# Nanobody swaps against a DUF806 family protein

The target was a DUF806 family protein from Lactobacillaceae.

Target sequence: MNAVQAAQKILIDAQLEIDHVYINIIPKNVQDDSEFTDVLVTDVVESYGNYGSDKSTTLDETIALNIFYGLNTDTNAELLEDAIVSIFEQRGWSCIYSTGYTIDPDTNQLTKIMHFKRTKERG

Starting nanobody, numbered sequentially: QVQLVESGGGLVQAGGSLRLSCAASGFTGIILSMRWYRQAPGKEREWVAAIYVGSGSTYYADSVKGRFTISRDNAKNTVYLQMNSLKPEDTAVYYCNVNERLSDDDWRQYWGQGTQVTVSA

Computed backbone of the complex, before any changes:
Amino acid sequence: MNAVQAAQKILIDAQLEIDHVYINIIPKNVQDDSEFTDVLVTDVVESYGNYGSDKSTTLDETIALNIFYGLNTDTNAELLEDAIVSIFEQRGWSCIYSTGYTIDPDTNQLTKIMHFKRTKERG
Amino acid sequence: QVQLVESGGGLVQAGGSLRLSCAASGFTGIILSMRWYRQAPGKEREWVAAIYVGSGSTYYADSVKGRFTISRDNAKNTVYLQMNSLKPEDTAVYYCNVNERLSDDDWRQYWGQGTQVTVSA
Repeated sequence: MNAVQAAQKILIDAQLEIDHVYINIIPKNVQDDSEFTDVLVTDVVESYGNYGSDKSTTLDETIALNIFYGLNTDTNAELLEDAIVSIFEQRGWSCIYSTGYTIDPDTNQLTKIMHFKRTKERG
Repeated sequence: QVQLVESGGGLVQAGGSLRLSCAASGFTGIILSMRWYRQAPGKEREWVAAIYVGSGSTYYADSVKGRFTISRDNAKNTVYLQMNSLKPEDTAVYYCNVNERLSDDDWRQYWGQGTQVTVSA
């Protein structure tokens, strides 16, 4: 399971107050549904590491969660974000970057971006 | 077969109350959330209220907050909308919506046929 698929499954299995979890792109036919809380998962970067041994043995993977809060549901945003951090940490991901909130100019939805990183063994 | 059946609409005077019901059946996936929408003649359909099945958390559009209450029967897949202090501008066809996840990549929304609410001055 690649990095974005792994992250999507973490979110889906936790059964949080998230209506949809998309990988790579939100379909155009649903982009105007401002009442839903949706998460878009994308790749950010990969880097190889642990060169102090005989060979490189690790891969660092960073993904982004772009969270679009449903209108009038953002009162629980901090609780959702804390839960997301917790469930990712339990699965070996660290939150390394989190934006402040911004407003989507087309839908007026509150939005936030969070980056999570994991290190895995090279197979 | 997925089915959503709304009921409880009718004619009521301003200041009155109504309770809408939506009975949901035929789902094979996980029901994530249930919602009410409304559409007045000549206007766009608008969201009214939502309930998340797992947490029980509820959310409301500003125009109905404090007057309407969404709730769910834990023993059934039935969602309710208690509408108090009704105003003529609440006149609309009210629709039930269910958000279902069938698999990690398969998400579906279902709509009922609607129930008419008419609030007279």

Every structure here, and every gain, loss or tie in binding, was computed rather than measured.

## CDR2, CDR3 and the target's Glu17 to Tyr22 stretch

Round 1 put arginine in place of Tyr52, histidine in place of Ser55, asparagine in place of Trp107 and histidine in place of Gln109. In CDR2, Tyr52 had packed against the target's Glu17 and Asp19 and hydrogen-bonded to Asp19, while Ser55 bonded to Glu17. In CDR3, Trp107 had covered the target's Ile12, Asp19, His20 and Val21, and Gln109 lay against its Phe36. Predicted binding was greatly weakened relative to the starting design. No reliable pose emerged, perhaps because two large aromatic surfaces went at once.

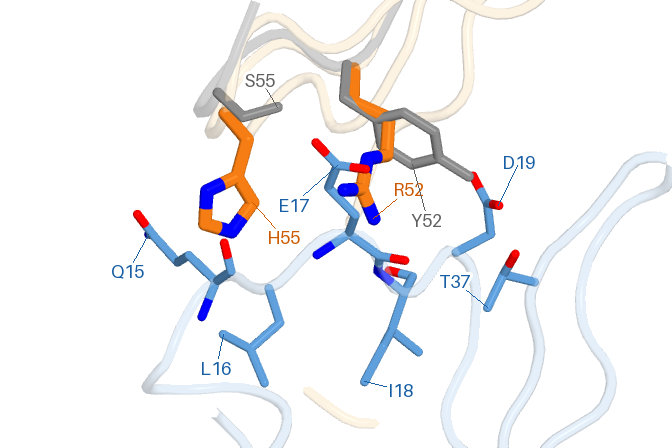
Arginine in place of Tyr52 and histidine in place of Ser55, overlaid on the earlier pose near the target's Glu17 and Asp19, with old side chains gray, new ones orange and target residues blue. In every panel, a dashed line is a polar contact in that particular model; the text goes by what most predictions agree on, which may be fewer bonds.

Round 2 tried only tyrosine in place of Trp107, the ring spanning the target's Ile12 and Asp19 to Val21. The variant's predicted affinity increased, and it became the best design so far. Tyr107 packed on the target's His20 and Tyr22 and hydrogen-bonded to the Val21 backbone, although the binder's Asn99 lost its bond to the Asp19 backbone. A smaller ring with a hydroxyl probably suited this strand, which offered both aromatic side chains and an accessible backbone.

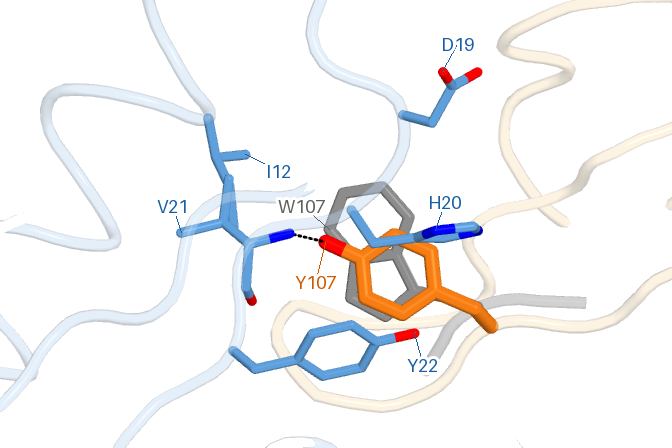
Tyrosine in place of Trp107, beside the target's His20, Val21 and Tyr22.

Round 3 combined asparagine in place of Tyr52, which held the target's Glu17 and Asp19, with glutamine in place of Asp105, which bonded to its Gln8. The change was predicted to hurt binding severely, and the complex could not be modelled with confidence. Asparagine might have been too short to replace the ring's packing, but neither swap was tested alone.

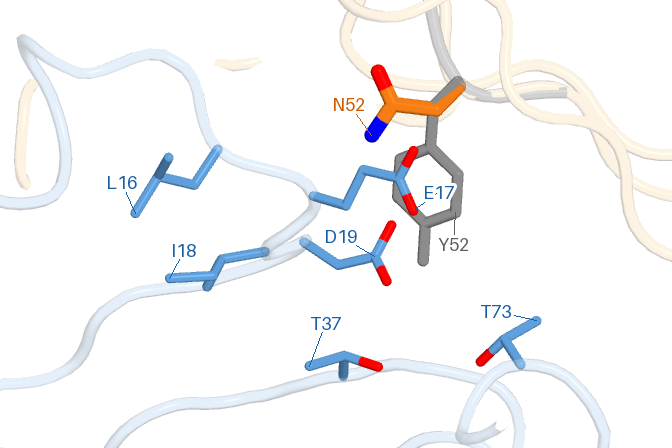
Asparagine in place of Tyr52, overlaid on the earlier pose near the target's Glu17 and Asp19.

Round 4 put arginine in place of both Asp104 and Tyr107. Asp104 had formed a salt bridge with the target's Lys9, packed on Ile12 and bonded through its own backbone to Gln8; Tyr107 had lain along the His20 strand. Modelled with the target, the variant seemed a far weaker binder and had no dependable pose. Positive charge near the target's Lys9 and loss of the ring were both plausible causes.

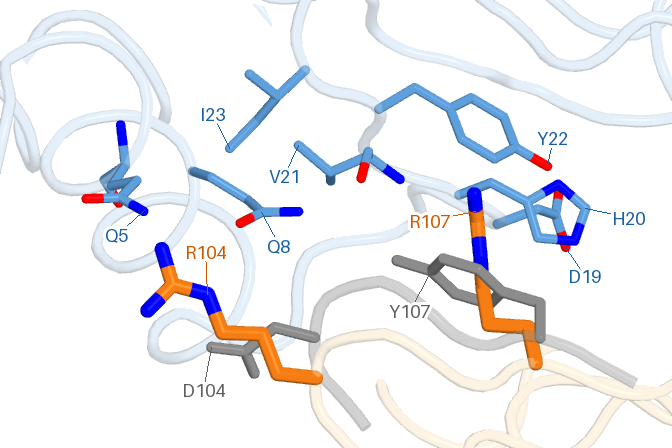
Arginine in place of Asp104 and Tyr107, overlaid on the earlier pose near the target's Gln8, His20 and Tyr22.

## Around the target's Asp19, Phe36 and Ile12

Round 5 introduced valine in place of Leu32, a CDR1 residue that only grazed the target's Asp19, and histidine in place of Gln109, which rested on its Phe36. The pair produced tighter predicted binding than the best design so far and was carried forward. Val32 packed on Asp19, and His109 kept the Phe36 contact while bonding to the target's His20. The binder's Asn99 regained the Asp19 backbone but let go of His20. A closer fit around Asp19 may have helped, though this round could not divide the credit.

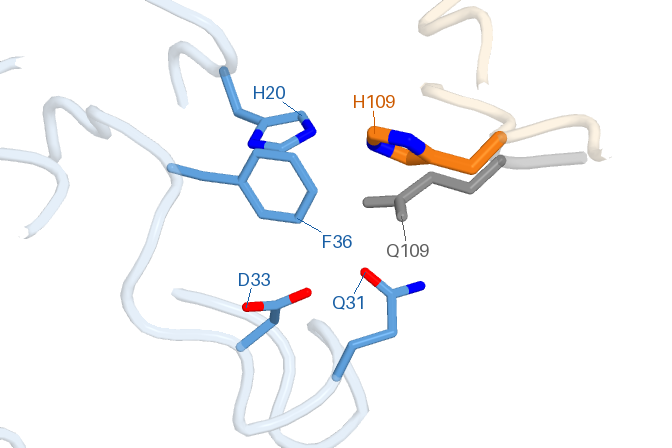
Histidine in place of Gln109, near the target's His20 and Phe36.

Round 6 tested histidine in place of Tyr52, which now touched the target's Ile18 as well as Glu17 and Asp19, and arginine in place of Tyr107, still lying on its His20 and Tyr22. The prediction placed the variant far below the best design so far, with no trustworthy pose. Both replacements could donate hydrogen bonds, but probably could not reproduce the shape of the tyrosines.

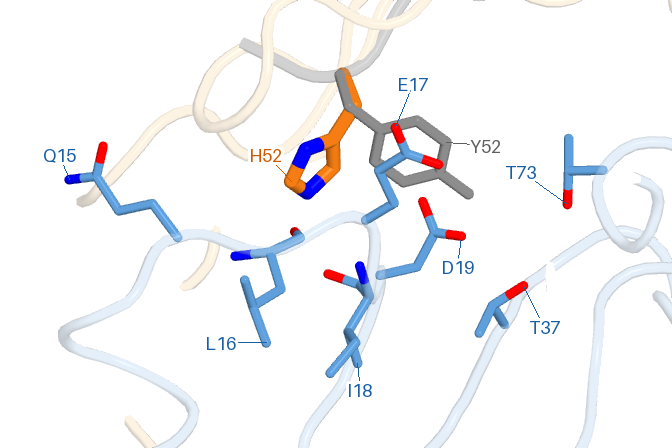
Histidine in place of Tyr52, overlaid on the earlier pose near the target's Glu17, Ile18 and Asp19.

Round 7 put lysine in place of both Arg101 and Asp104. These CDR3 residues had packed on the target's helical Ile12, and the Asp104 backbone had bonded to its Gln8. Computed binding was sharply weakened, and the binding mode became uncertain. As in round 4, position 104 had turned positive near the target's Lys9, a possible but unisolated cause.

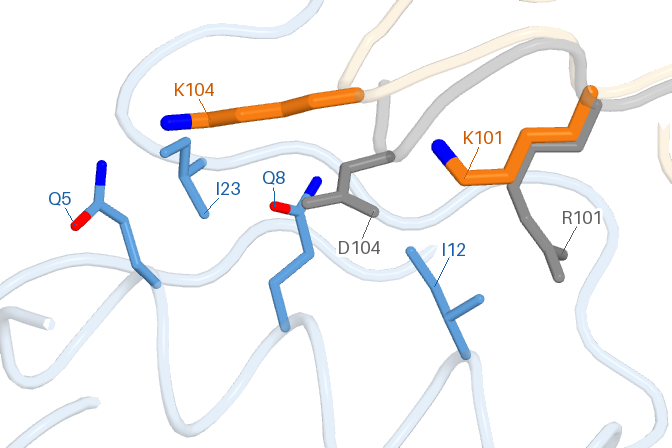
Lysine in place of Arg101 and Asp104, near the target's Gln8 and Ile12.

Round 8 paired tyrosine in place of Ser33, a CDR1 hydrogen-bond partner of the target's Asp19, with lysine in place of Arg101, which leaned on its Ile12. Predicted affinity fell steeply, and no convincing complex was found. A bulky ring may have crowded the binder residues gathered around Asp19.

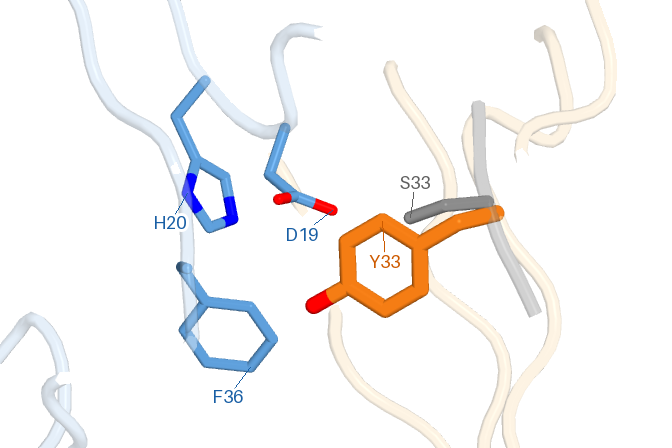
Tyrosine in place of Ser33, overlaid on the earlier pose near the target's Asp19, His20 and Phe36.

Round 9 used histidine in place of Arg101, against the target's Ile12, and leucine in place of Tyr107, against its His20 strand. The change was predicted to hurt binding greatly. His101 touched the target's Ile12 and His20, and Leu107 touched His20, Tyr22 and Val30, but the bond to the Val21 backbone was gone. The binder's Tyr59 also lost its bond to the target's Asn76. The new packing apparently did not make up for the missing polar contacts.

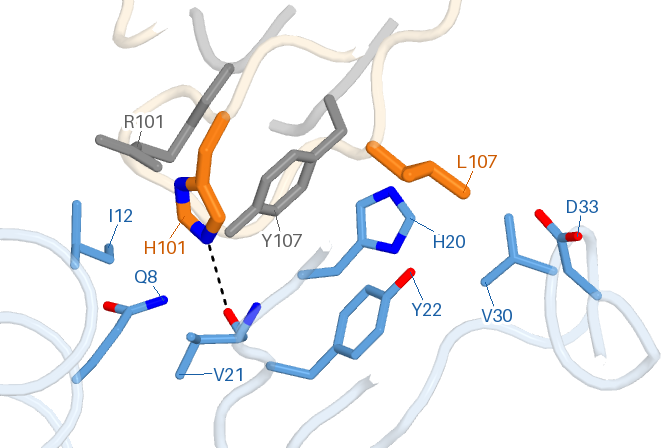
Leucine in place of Tyr107 and histidine in place of Arg101, near the target's Ile12, His20, Tyr22 and Val30.

## The target's loops at Glu17, Glu35 and Asn72

Round 10 brought lysine in place of Gly54, threonine in place of Ser55, glycine in place of Ser57 and asparagine in place of Asp105. Gly54 had scarcely reached the target's Gln15, both serines had bonded to its Glu17, and Asp105 had by then settled on its Tyr22. In the model this variant seemed a stronger binder, and it became the best design so far. Lys54 packed on Gln15, Thr55 both bonded to and packed on Glu17, Gly57 largely gave up that contact, and Asn105 bonded to the target's Gln8. Framework Tyr60 and Asp62 regained bonds to the target's Asn72. Extra packing and a more positive charge may have suited this acidic surface, but no swap could be credited alone.

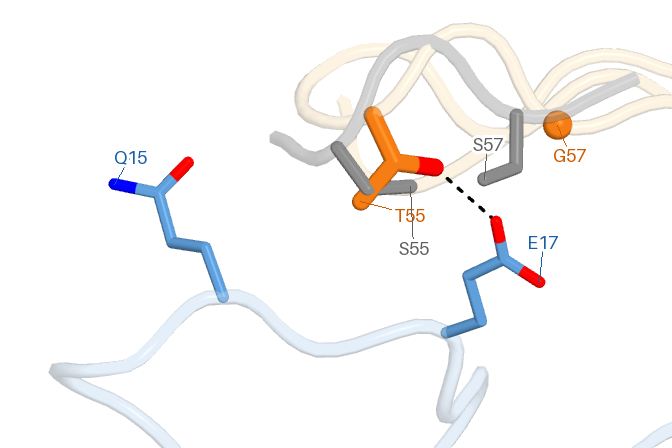
Threonine in place of Ser55 and glycine in place of Ser57, near the target's Gln15 and Glu17.

Round 11 put glutamine in place of Arg35 and glycine in place of Asp104. Arg35, in CDR1, had formed a salt bridge with the target's Asp19, bonded to its Glu35 backbone and packed on Phe36; Asp104 had held its Gln8 and Ile12. The swaps produced much looser predicted binding. Neither new residue kept a steady contact, the pose shifted, and the binder's Val32, Ser33 and Tyr37 lost contacts too. Arginine's charge and reach had probably helped tie the two target loops to the binder, though the glycine may also have loosened CDR3.

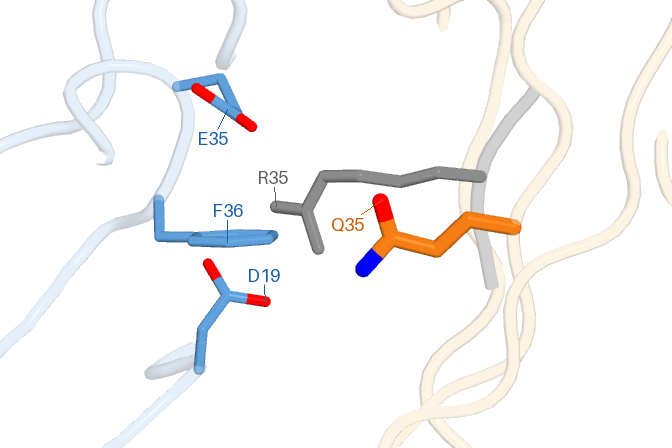
Glutamine in place of Arg35, near the target's Asp19, Glu35 and Phe36.

Round 12 tried tyrosine in place of Asn99, a CDR3 residue bonded to the backbone of the target's Asp19. The prediction put it about level with the best design so far, and it was not kept. Tyr99 packed on Asp19 and bonded to the target's His20, while the binder's His109 lost its own bond to His20. Gains and losses seemed to cancel.

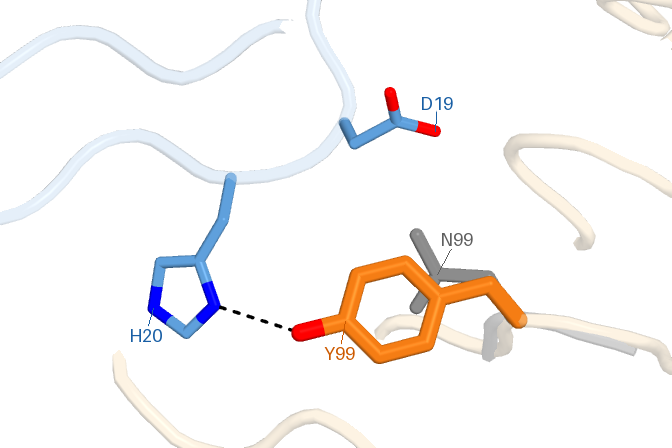
Tyrosine in place of Asn99, beside the target's Asp19 and His20.

Round 13 tested histidine in place of Tyr59, a CDR2 residue that bonded to the target's Glu17 and Asn76 and packed on both and on Thr73. Predicted binding was weakened. His59 kept the Glu17 bond but turned toward the target's Asp74 and Thr75, and the binder's Lys65 gained a salt bridge with Asp74. However, the binder's Tyr60 and Asp62 released the target's Asn72. The shorter ring probably could not span Glu17 and Asn76, so this edge of the interface rearranged.

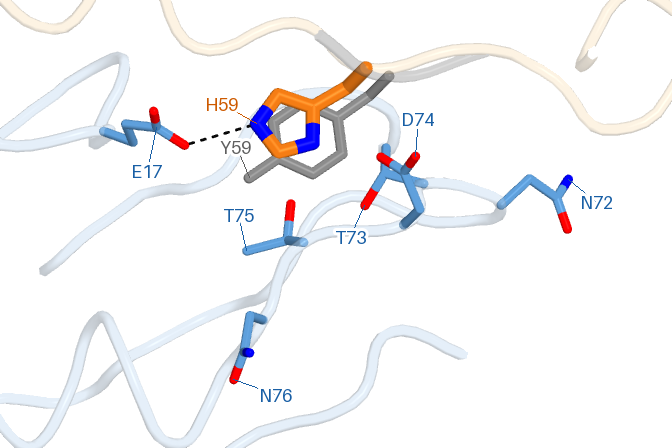
Histidine in place of Tyr59, near the target's Glu17 and its Asn72 to Asn76 loop.

## CDR1 and its neighbours facing Asp19 and His20 of the target

Round 14 combined arginine in place of Ser33, tyrosine in place of Arg35, tryptophan in place of Tyr59 and leucine in place of Asp104. The first two had gripped the target's Asp19, Tyr59 had linked its Glu17 and Asn76, and Asp104 had met its helix. Computed affinity decreased greatly, leaving no credible pose. Too many contacts changed together to single out a cause.

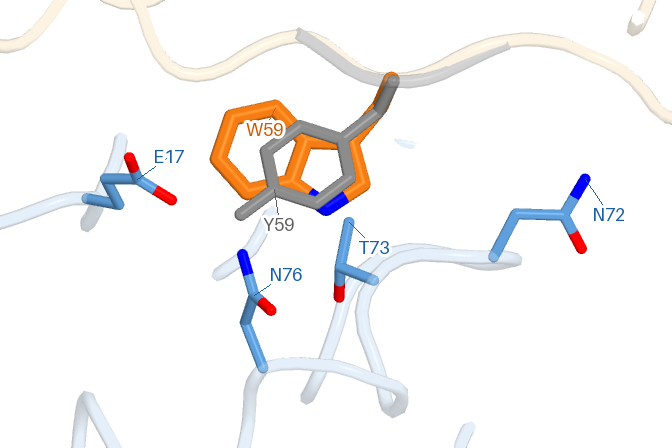
Tryptophan in place of Tyr59, overlaid on the earlier pose near the target's Glu17, Thr73 and Asn76.

Round 15 put glutamine back in place of His109, which bonded to the target's His20 and packed on its Phe36. The change was predicted to be roughly neutral, and histidine stayed. Gln109 kept the His20 bond without the Phe36 contact, and the binder's Asn99 also engaged His20. Either polar side chain seemed adequate, which suggested that Val32 had mattered more in round 5, although the surrounding design had since changed.

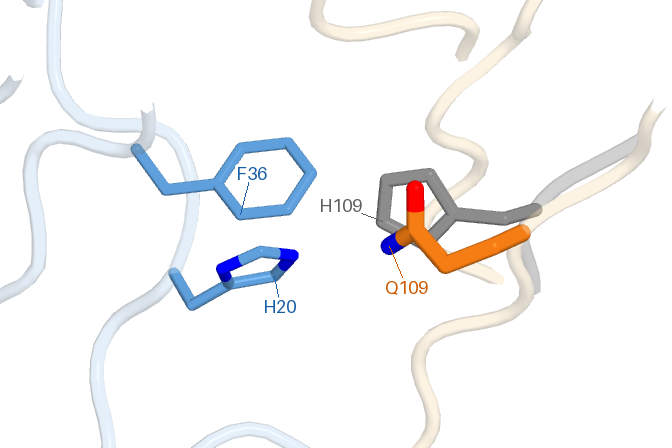
Glutamine in place of His109, near the target's His20 and Phe36.

Round 16 introduced phenylalanine in place of Val32, lysine in place of both Arg35 and Arg101, and glycine in place of Asp104. Val32 and Arg35 had contacted the target's Asp19, and the other two its Ile12. The modelled variant seemed a much weaker binder, and its placement was unreliable. Lysine kept the charge at position 35 but lacked arginine's broad bonding group, one of several possible reasons.

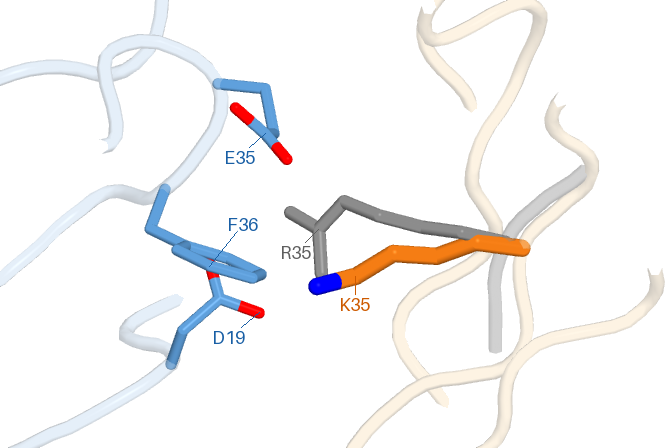
Lysine in place of Arg35, overlaid on the earlier pose near the target's Asp19, Glu35 and Phe36.

Round 17 put leucine in place of Ser33, phenylalanine in place of Tyr52, serine in place of Asn99 and arginine in place of Tyr107. The first three had all hydrogen-bonded to the target's Asp19, and Tyr107 to its Val21 backbone. Together the swaps produced far looser predicted binding, with no settled pose. Removing two hydroxyls may have left the charge of Asp19 short of partners.

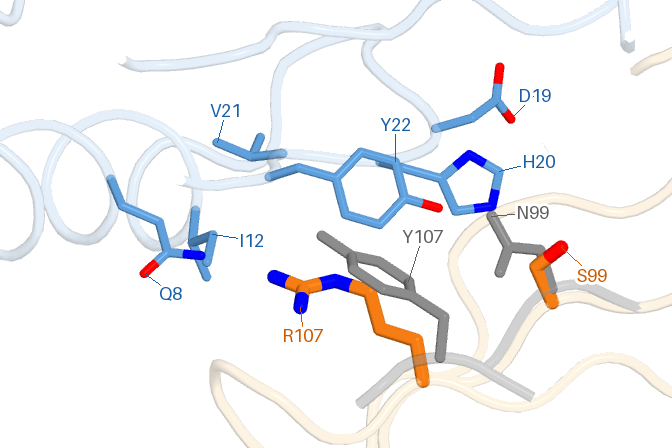
Arginine in place of Tyr107 and serine in place of Asn99, overlaid on the earlier pose near the target's Asp19, His20 and Tyr22.

Round 18 tried tyrosine in place of Ser33 by itself, replacing a small hydrogen-bond partner of the target's Asp19. The prediction placed it far below the best design so far. Tyr33 still bonded to Asp19 and also packed on it, but the pose shifted: the binder's Val32 lost Asp19, and Arg35 lost the target's Glu35 backbone and Phe36. The ring was probably too large for this site, consistent with round 8.

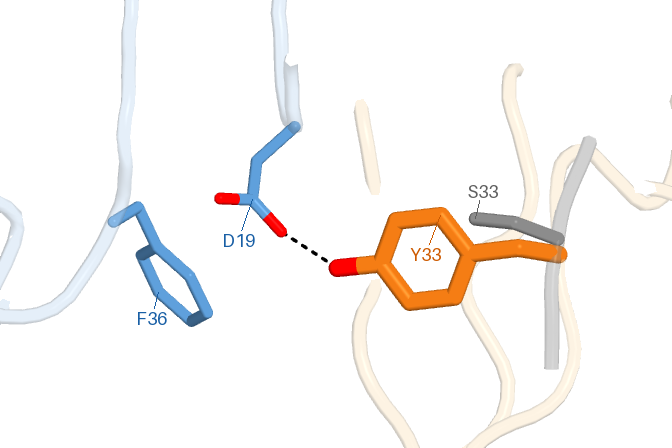
Tyrosine in place of Ser33, with the old binder overlaid on the new pose, near the target's Asp19 and Phe36.

## What the target wanted from a binder

The best design overall came from round 10 and carried Val32, Lys54, Thr55, Gly57, Asn105, Tyr107 and His109. It was predicted to bind far better than the start, with a confidently modelled interface.

Final sequence: QVQLVESGGGLVQAGGSLRLSCAASGFTGIIVSMRWYRQAPGKEREWVAAIYVKTGGTYYADSVKGRFTISRDNAKNTVYLQMNSLKPEDTAVYYCNVNERLSDNDYRHYWGQGTQVTVSA

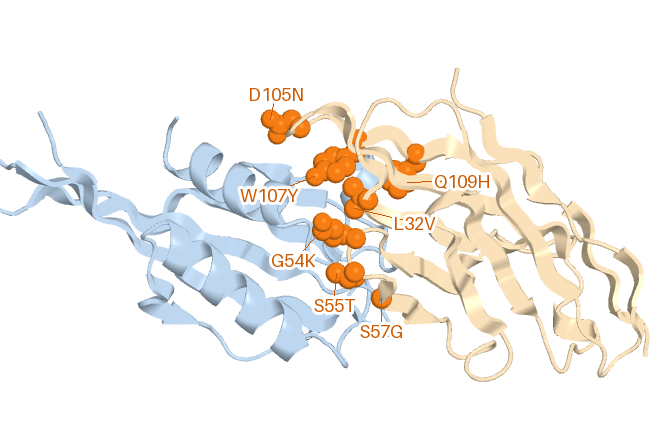
The whole final complex, with the target pale blue, the binder pale orange and side chains that differ from the start as orange spheres.

The predictions favored a close polar fit around the target's Asp19: a small hydroxyl at binder position 33, arginine at 35 and tyrosine at 52, with compact valine at 32 alongside. They favored tyrosine over tryptophan at 107, for packing on the target's His20 strand and bonding to its backbone, and tyrosine over histidine at 59, for spanning its Glu17 and Asn76. Binder Thr55 added to the hold on Glu17, while framework Tyr37 and Trp47 met the target's Glu35, and Tyr60 and Asp62 its Asn72. Arg101, Asp104 and Asn105 covered the target's helix at Gln8 and Ile12. Position 99 accepted asparagine or tyrosine, and 109 histidine or glutamine.

The predictions argued against bulk at position 33 and against trading well-placed hydrogen bonds for extra packing. Every variant that replaced the binder's Arg35, Tyr52, Arg101, Asp104 or Tyr107 also fared far worse, but always with other swaps present, so the case for keeping each of those was less direct.